# Designing a binder for a PduM family microcompartment protein

Target, from Pseudomonadota: MSQGRLREQWITQCVEQVLLRLQQRQQAELVLSLPQLTSGWPADAALRHARLRVTDTTSAFLRRLADGRQEDAALNAIRQAWRDGMRVRLEIDRGCFGLLPVAGLLRLPLRLCTPDNSPVHLLARAVAGYADIRPLPAGYLVVARHVLLTALARDEIAKRRLQLYRQD

Starting minibinder: DDDDDDDDDGDVEFPFRRRGKRYIVIMPADEVIVILLAIRQAVRDRDDDDDDDDRIIGGQLLVLEAFVERKKHDNNIRVIPLDDD

Here is the predicted structure of the unmutated complex.
């Protein structure tokens, strides 16, 4: 058997392995609590998981993350996850909705959810219309105190079964 | 600091040569890192003697070439010819 044929088979097998691992990675989410961010990472975590879900977040942690100027081990772990191509999702207790740093979190490439896996959407625009609501899947919608919702936006919120929470 | 496009600017460009023609391959930056790591891991897993860096690098380049060829029609990967024809 020629060496060129064996090498092409080897290359094909490697490519198929890469494609399989990338596909498996896209299906995998790493779940770490806030304390585990600093010490609970499995080996090759970013290669094996496309997504990171952080549980047990606190209002203090969210404020530090949104501030962007602070450094600690947990914040650095999230930034490293972003550098490694992971998408980050933060679990937010409903009791924290009133304290969310909405504007700061909107600047970050992350998603929010509740522990029961319902999406948490944020709005901080002065006026929010139909186009702001239209793409949102069902879940919670947390709006900053002074956001004005148009009549069409309010109708769309009800239609999509979004649970509106206005911060105070 | 060397250019305006940082690692977080979304896309990475690298030269690619196939069948004597030159191309630029454009991929999202966060995907490139993972793809290259996966290629390295696949090469190491299938080569019992992975102490030879030149063989590993050469194998990675061959696998990358084949991977790009297989994915060149993917919406996330753009292949731009450099030769004027």
């Amino acid at each position: 058997m020629s060496q060129g044929r064996l090498r092409e088979q080897w290359i094909t097998q490697c490519v198929e392995q890469v494609l399989l691992r990338l596909q498996q990675r896209q299906q995998a989410e790493l779940v770490l609590s806030l304390p585990q961010l600093t010490s609970g990472w499995p080996a090759d975590a970013a290669l094996r998981h496309a997504r990171l879900r952080v549980t047990d977040t606190t209002s203090a942690f969210l404020r530090r993350l949104a501030d962007g100027r602070q450094e600690d081990a947990a914040l650095n772990a999230i930034r490293q996850a972003w550098r490694d191509g992971m998408r980050v999702r933060l679990e937010i207790d409903r009791g924290c909705f009133g304290l969310l740093p909405v504007a700061g979190l909107l600047r970050l490439p992350l998603r929010l959810c509740t522990p029961d896996n319902s999406p948490v959407h944020l709005l901080a625009r002065a006026v929010a219309g139909y186009a702001d609501i239209r793409p949102l899947p069902a879940g919670y919608l947390v709006v900053a105190r002074h956001v004005l919702l148009t009549a069409l936006a309010r109708d769309e919120i009800a239609k999509r079964r979004l649970q509106l929470y206005r911060q105070d | 600091d060397d250019d305006d496009d940082d690692d977080d600017d979304g896309d990475v460009e690298f030269p690619f040569r196939r069948r004597g023609k030159r191309y630029i391959v454009i991929m999202p930056a966060d995907e490139v890192i993972v793809i290259l790591l996966a290629i390295r891991q696949a090469v190491r897993d299938r080569d019992d003697d992975d102490d030879d860096d030149d063989r590993i690098i050469g194998g990675q380049l061959l696998v990358l070439e084949a991977f790009v060829e297989r994915k060149k029609h993917d919406n996330n990967i753009r292949v731009i010819p450099l030769d004027d024809d």

All structures and binding changes here are computed predictions, not measurements.

## The binder's loop and helices

Round 1. Which is predicted to bind more strongly, Asp9Gln or the baseline, our best design so far? Binder Asp9 sits in a loop with no steady target contact.

Prediction: Neither; they look equivalent. Gln9 also makes no lasting contact, so the starting design remains the baseline.

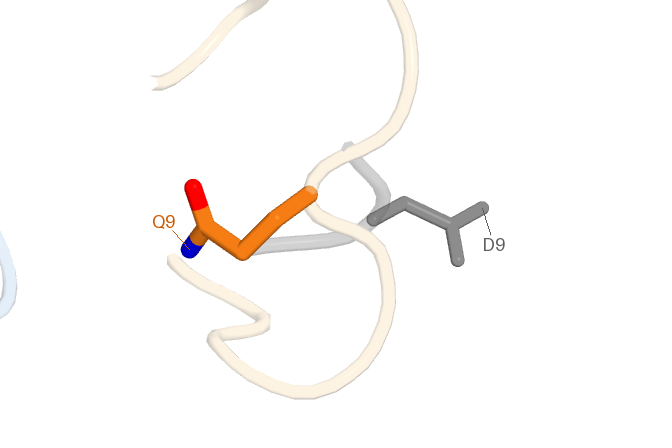
Asp9Gln, with no target residue near enough to draw; close-ups show old side chains gray, new ones orange and target residues blue. Dashes in these pictures mark polar contacts in a single prediction; some don't hold up in repeat predictions, and the text doesn't count them.

Round 2. Is Asp30Ala+Leu62Arg good or bad for predicted binding? Binder Asp30, in helix 1, rests against target Gly85; Leu62, in helix 2, meets target Arg7 and Ile11.

Prediction: Bad. Ala30 only grazes the target. Arg62 still reaches target Ile11 but brings positive charge near Arg7. Repulsion and lost packing may both contribute.

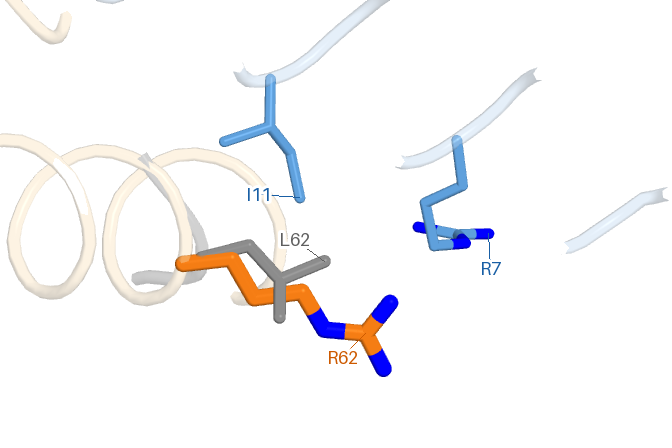
Leu62Arg beside target Arg7 and Ile11.

Round 3. Does Val34Thr+Asp45Glu+Arg46Tyr+Arg70Met improve on the baseline? Binder Val34 touches target Arg25, and Arg70 touches target Leu19. Binder Asp45 bonds with target Gln17 and Arg21, while Arg46 engages target Trp10, Gln13, Cys14 and Gln17.

Prediction: No, it is a large step backward. No reliable complex emerges, and no single replacement can be blamed.

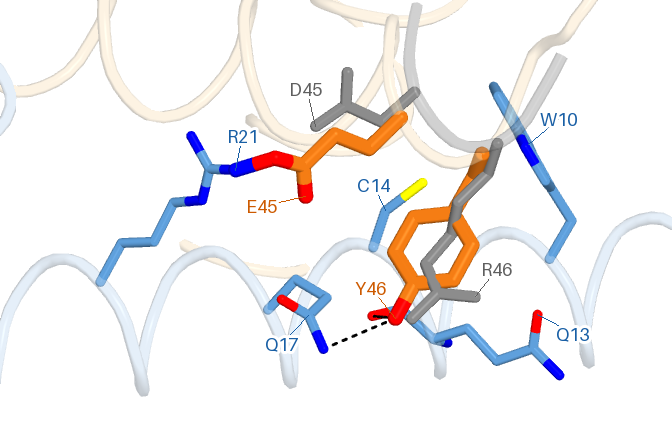
Arg46Tyr+Asp45Glu with target Trp10, Gln13, Cys14, Gln17 and Arg21.

## Helix 2 near the target's Leu19

Round 4. What happens to computed affinity with Arg70Trp? Binder Arg70 lies against target Leu19.

Prediction: Affinity falls sharply, and the binder's placement becomes uncertain. A rigid ring may fit poorly where a flexible, charged chain lay.

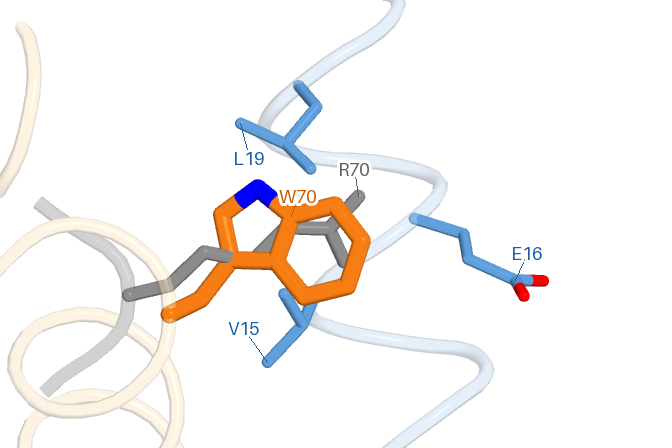
Arg70Trp near target Val15, Glu16 and Leu19.

Round 5. How does Ala66Val+Phe67Tyr rank against the baseline? Binder Ala66 brushes target Ile11 and Val15; Phe67 covers target Val18, Leu19 and Leu22.

Prediction: The baseline is expected to bind far more strongly, and the variant has no dependable pose. Tyrosine's hydroxyl may suit this greasy patch poorly, though Val66 could also contribute.

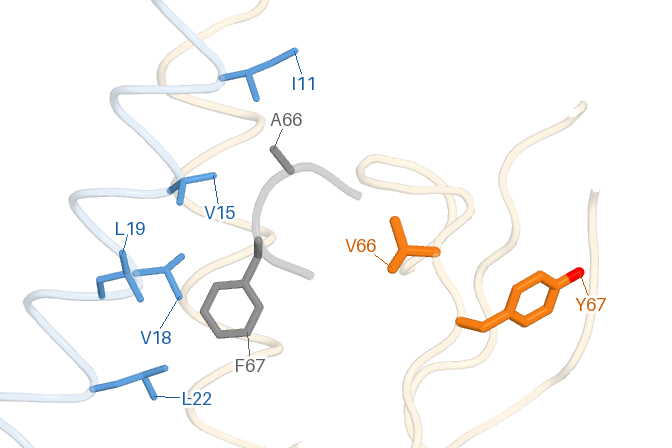
Phe67Tyr+Ala66Val laid onto the baseline pose, with target Ile11, Val15, Val18, Leu19 and Leu22.

## Along the target's Trp10 to Leu22

Round 6. Does Ala42Phe+Val43Asp help or hurt modelled binding? In binder helix 1, Ala42 meets target Cys14 and Gln17, and Val43 meets target Trp10.

Prediction: It hurts badly, leaving no convincing arrangement. Phe42 may be too large, or Asp43 may bury a charge against the target's tryptophan.

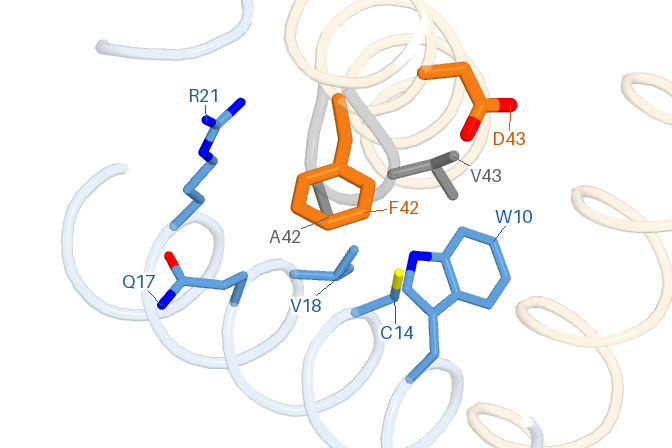
Ala42Phe+Val43Asp with target Trp10, Cys14, Gln17, Val18 and Arg21.

Round 7. Is Phe67Val an improvement? The binder's ring spans target Val18, Leu19 and Leu22.

Prediction: No, it is a step backward. Val67 reaches target Val15 and Val18 but gives up Leu19 and Leu22, while binder Val63 trades target Trp10 for Ile11 and Val15. Valine probably covers too little of this hydrophobic patch.

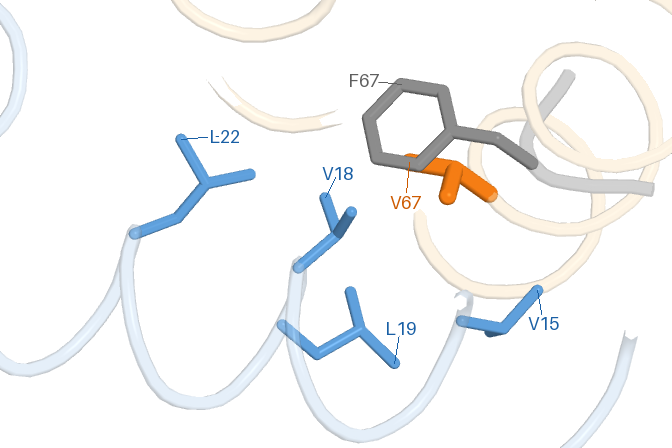
Phe67Val with target Val15, Val18, Leu19 and Leu22.

Round 8. How does predicted affinity respond to Ile39Leu? Binder Ile39, in helix 1, presses against target Val18.

Prediction: It drops steeply, with no trustworthy pose. The residues match in size and are both hydrophobic, so branching may matter, but the contacts do not explain the loss.

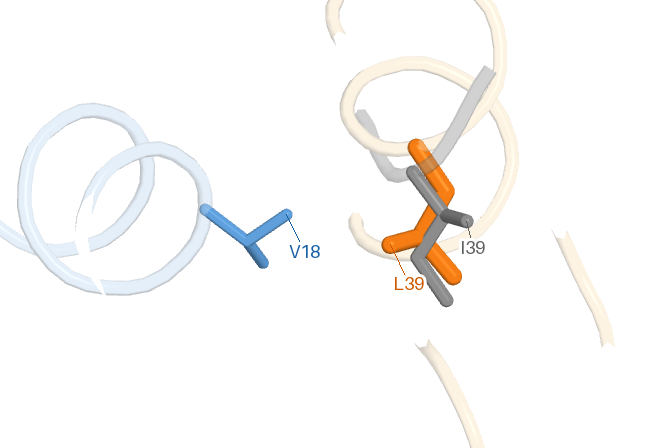
Ile39Leu beside target Val18.

Round 9. Which is predicted to bind better, Asp30Gln+Arg46Ile+Ala66Trp+Phe67Thr or the baseline? Binder Asp30 touches target Gly85, and Arg46 hydrogen-bonds to target Trp10, Gln13 and Gln17. Binder Ala66 skims target Ile11 and Val15, while Phe67 covers target Val18, Leu19 and Leu22.

Prediction: They look equivalent, so the baseline stays. Gln30 keeps its contact, and Ile46 lies against target Gln13, Cys14 and Gln17 without hydrogen bonds. Thr67 makes little contact, but Trp66 spreads over target Glu8, Ile11 and Val15, perhaps compensating for the missing phenylalanine.

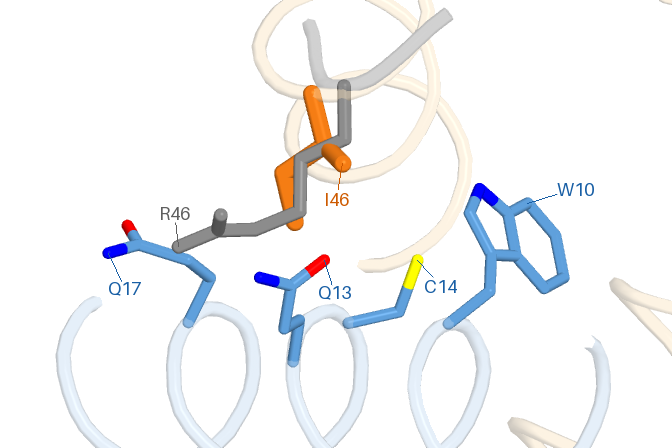
Arg46Ile with target Trp10, Gln13, Cys14 and Gln17.

Round 10. Is Ala38Lys expected to be good or bad for binding? Binder Ala38, in helix 1, sits against target Val18.

Prediction: Very bad. The binder finds no clear placement, probably because a long, charged chain suits this close hydrophobic contact poorly.

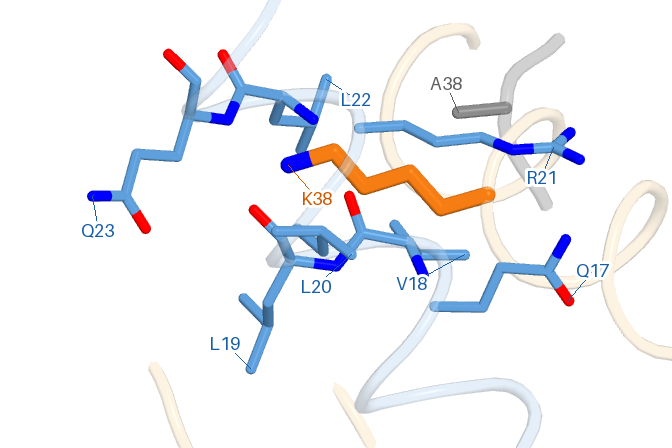
Ala38Lys laid onto the baseline pose, near target Val18, Arg21 and Leu22.

Round 11. Does Ala42Val improve on the baseline? Binder Ala42 touches target Cys14 and Gln17.

Prediction: Yes, and it becomes the baseline. Val42 keeps those contacts and adds target Val18 and Arg21, suggesting that it fills spare room. Binder Gln41 gains a hydrogen bond to target Arg21, although Asp45 loses its bond to target Gln17 and Arg46 loses some packing.

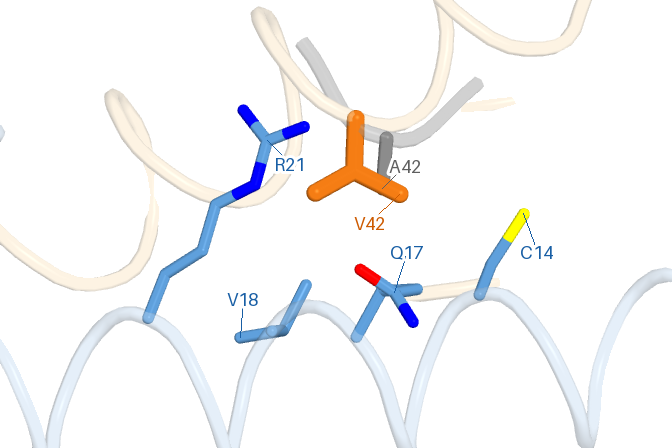
Ala42Val with target Cys14, Gln17, Val18 and Arg21.

## Both ends of helix 1 and their neighbors

Round 12. What does Val34Asn+Leu62Asp do to modelled affinity? Binder Val34 leans on target Arg25, and Leu62 on target Ile11.

Prediction: Affinity falls sharply, and the pose is unresolved. Both replacements make nonpolar contacts polar. Together with round 2, this hints that position 62 dislikes charge, though neither round isolates it.

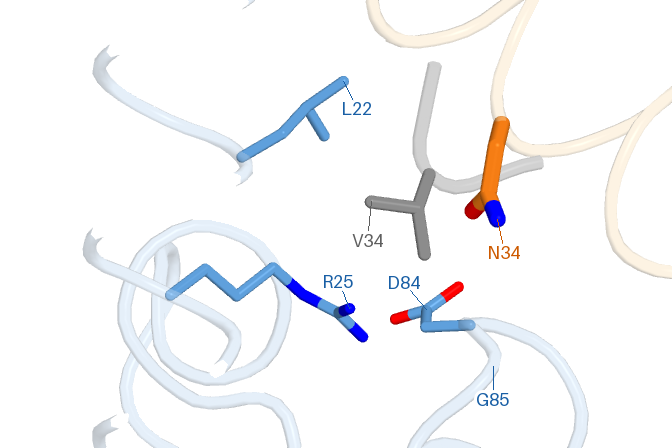
Val34Asn laid onto the baseline pose, with target Leu22, Arg25, Asp84 and Gly85.

Round 13. How does Asp5Glu+Gln41Arg+Arg46Leu+Gly59Met rank against the baseline? Binder Asp5, in a loop, has no steady partner, and Gly59, in helix 2, grazes target Trp10. Binder Gln41 bonds to target Arg21 and touches Leu47; Arg46 bonds to target Gln13 and touches Cys14.

Prediction: The variant appears stronger and becomes the baseline. Glu5 stays unengaged. Arg41 keeps target Leu47 and forms a salt bridge with Asp44. Leu46 nestles against target Trp10, Gln13 and Cys14, with a backbone hydrogen bond to Trp10, which Met59 also covers. The charge pair and added nonpolar packing may share the credit.

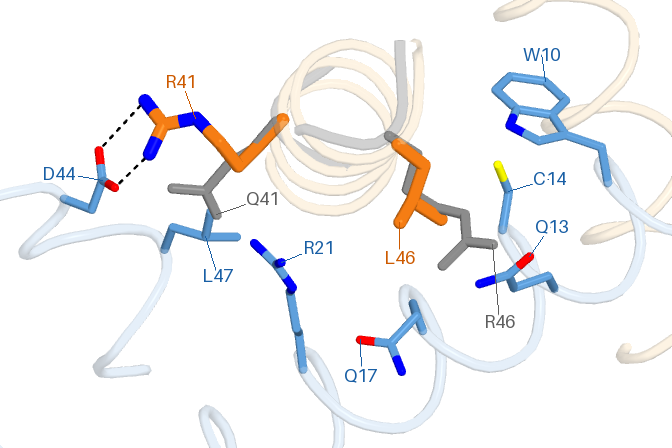
Arg46Leu+Gln41Arg with target Trp10, Gln13, Cys14, Asp44 and Leu47.

Round 14. Does Asp45Glu+Met59Asn help or hurt predicted binding? Binder Asp45 forms a salt bridge with target Arg21, and Met59 rests on target Trp10.

Prediction: It hurts greatly, and no credible complex forms. Short, polar Asn59 may leave the target's tryptophan uncovered. Asp45Glu also features in round 3's loss, but again with company.

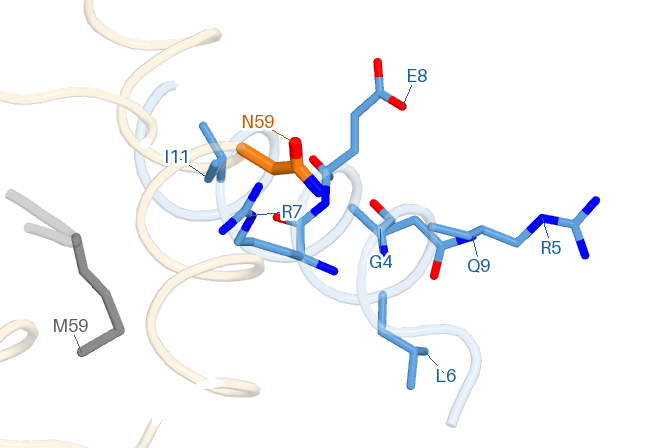
Met59Asn laid onto the baseline pose, near target Arg7, Glu8 and Ile11.

Round 15. Is Met59Leu+Phe67Ala an improvement? Binder Met59 contacts target Trp10; Phe67 now spans target Val15, Val18, Leu19 and Leu22.

Prediction: No, it is a major setback, with no well-defined pose. Removing the ring without adding nearby bulk is a likely cause, as in round 7, though Leu59 may contribute.

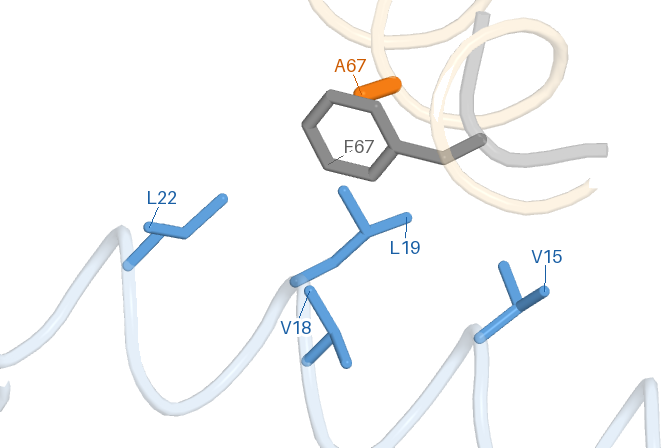
Phe67Ala with target Val15, Val18, Leu19 and Leu22.

Round 16. What happens to computed affinity with Val34Ala+Ala38Val? Binder Val34 touches target Arg25 and Gly85, while Ala38 touches target Leu22.

Prediction: Affinity rises, and both replacements are kept. Ala34 only skims the target, but Val38 fits against target Val18, Arg21 and Leu22. Binder Asp30 gains contact with target Gly85, and Ile33 with target Arg83 and Gly85. Moving bulk one turn along the helix may seat it better.

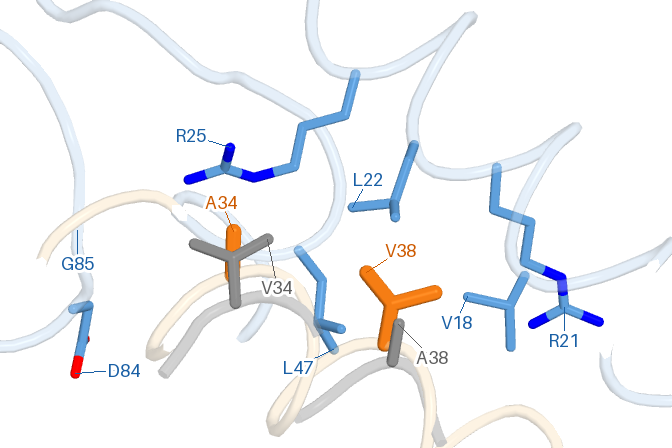
Ala38Val+Val34Ala with target Val18, Arg21, Leu22, Arg25 and Gly85.

## What this target wants

The best design carries Asp5Glu+Val34Ala+Ala38Val+Gln41Arg+Ala42Val+Arg46Leu+Gly59Met. It is predicted to bind far better than the start, through a confidently modelled interface.

Final binder: DDDDEDDDDGDVEFPFRRRGKRYIVIMPADEVIAILLVIRRVVRDLDDDDDDDDRIIGMQLLVLEAFVERKKHDNNIRVIPLDDD

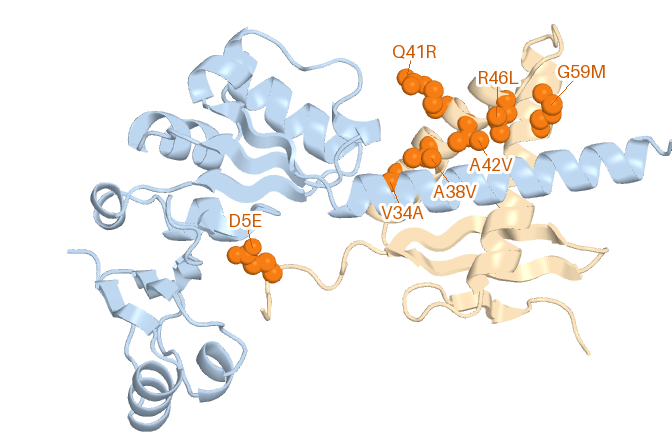
The final complex, with the target pale blue, the binder pale orange and changed side chains as orange spheres.

The predictions favor hydrophobic coverage of the target helix from Trp10 to Leu22. Binder Val43, Leu46 and Met59 surround target Trp10, while Leu62 and Val63 meet target Ile11 and Cys14. Around target Val18, the predictions favor compact valines at binder positions 38 and 42, isoleucine at 39 and a broad phenylalanine at 67.

Complementary charges border this patch in the model: binder Arg41 pairs with target Asp44, Asp45 with target Arg21, Arg70 with target Glu16, and Asp30 with target Arg87.

The predictions disfavor Ala38Lys, Ile39Leu, Arg70Trp and shrinking Phe67 without compensation. Less certainly, since these changes come only in combinations, they argue against phenylalanine at binder position 42, glutamate at 45, and polar or charged side chains at 43, 59 and 62.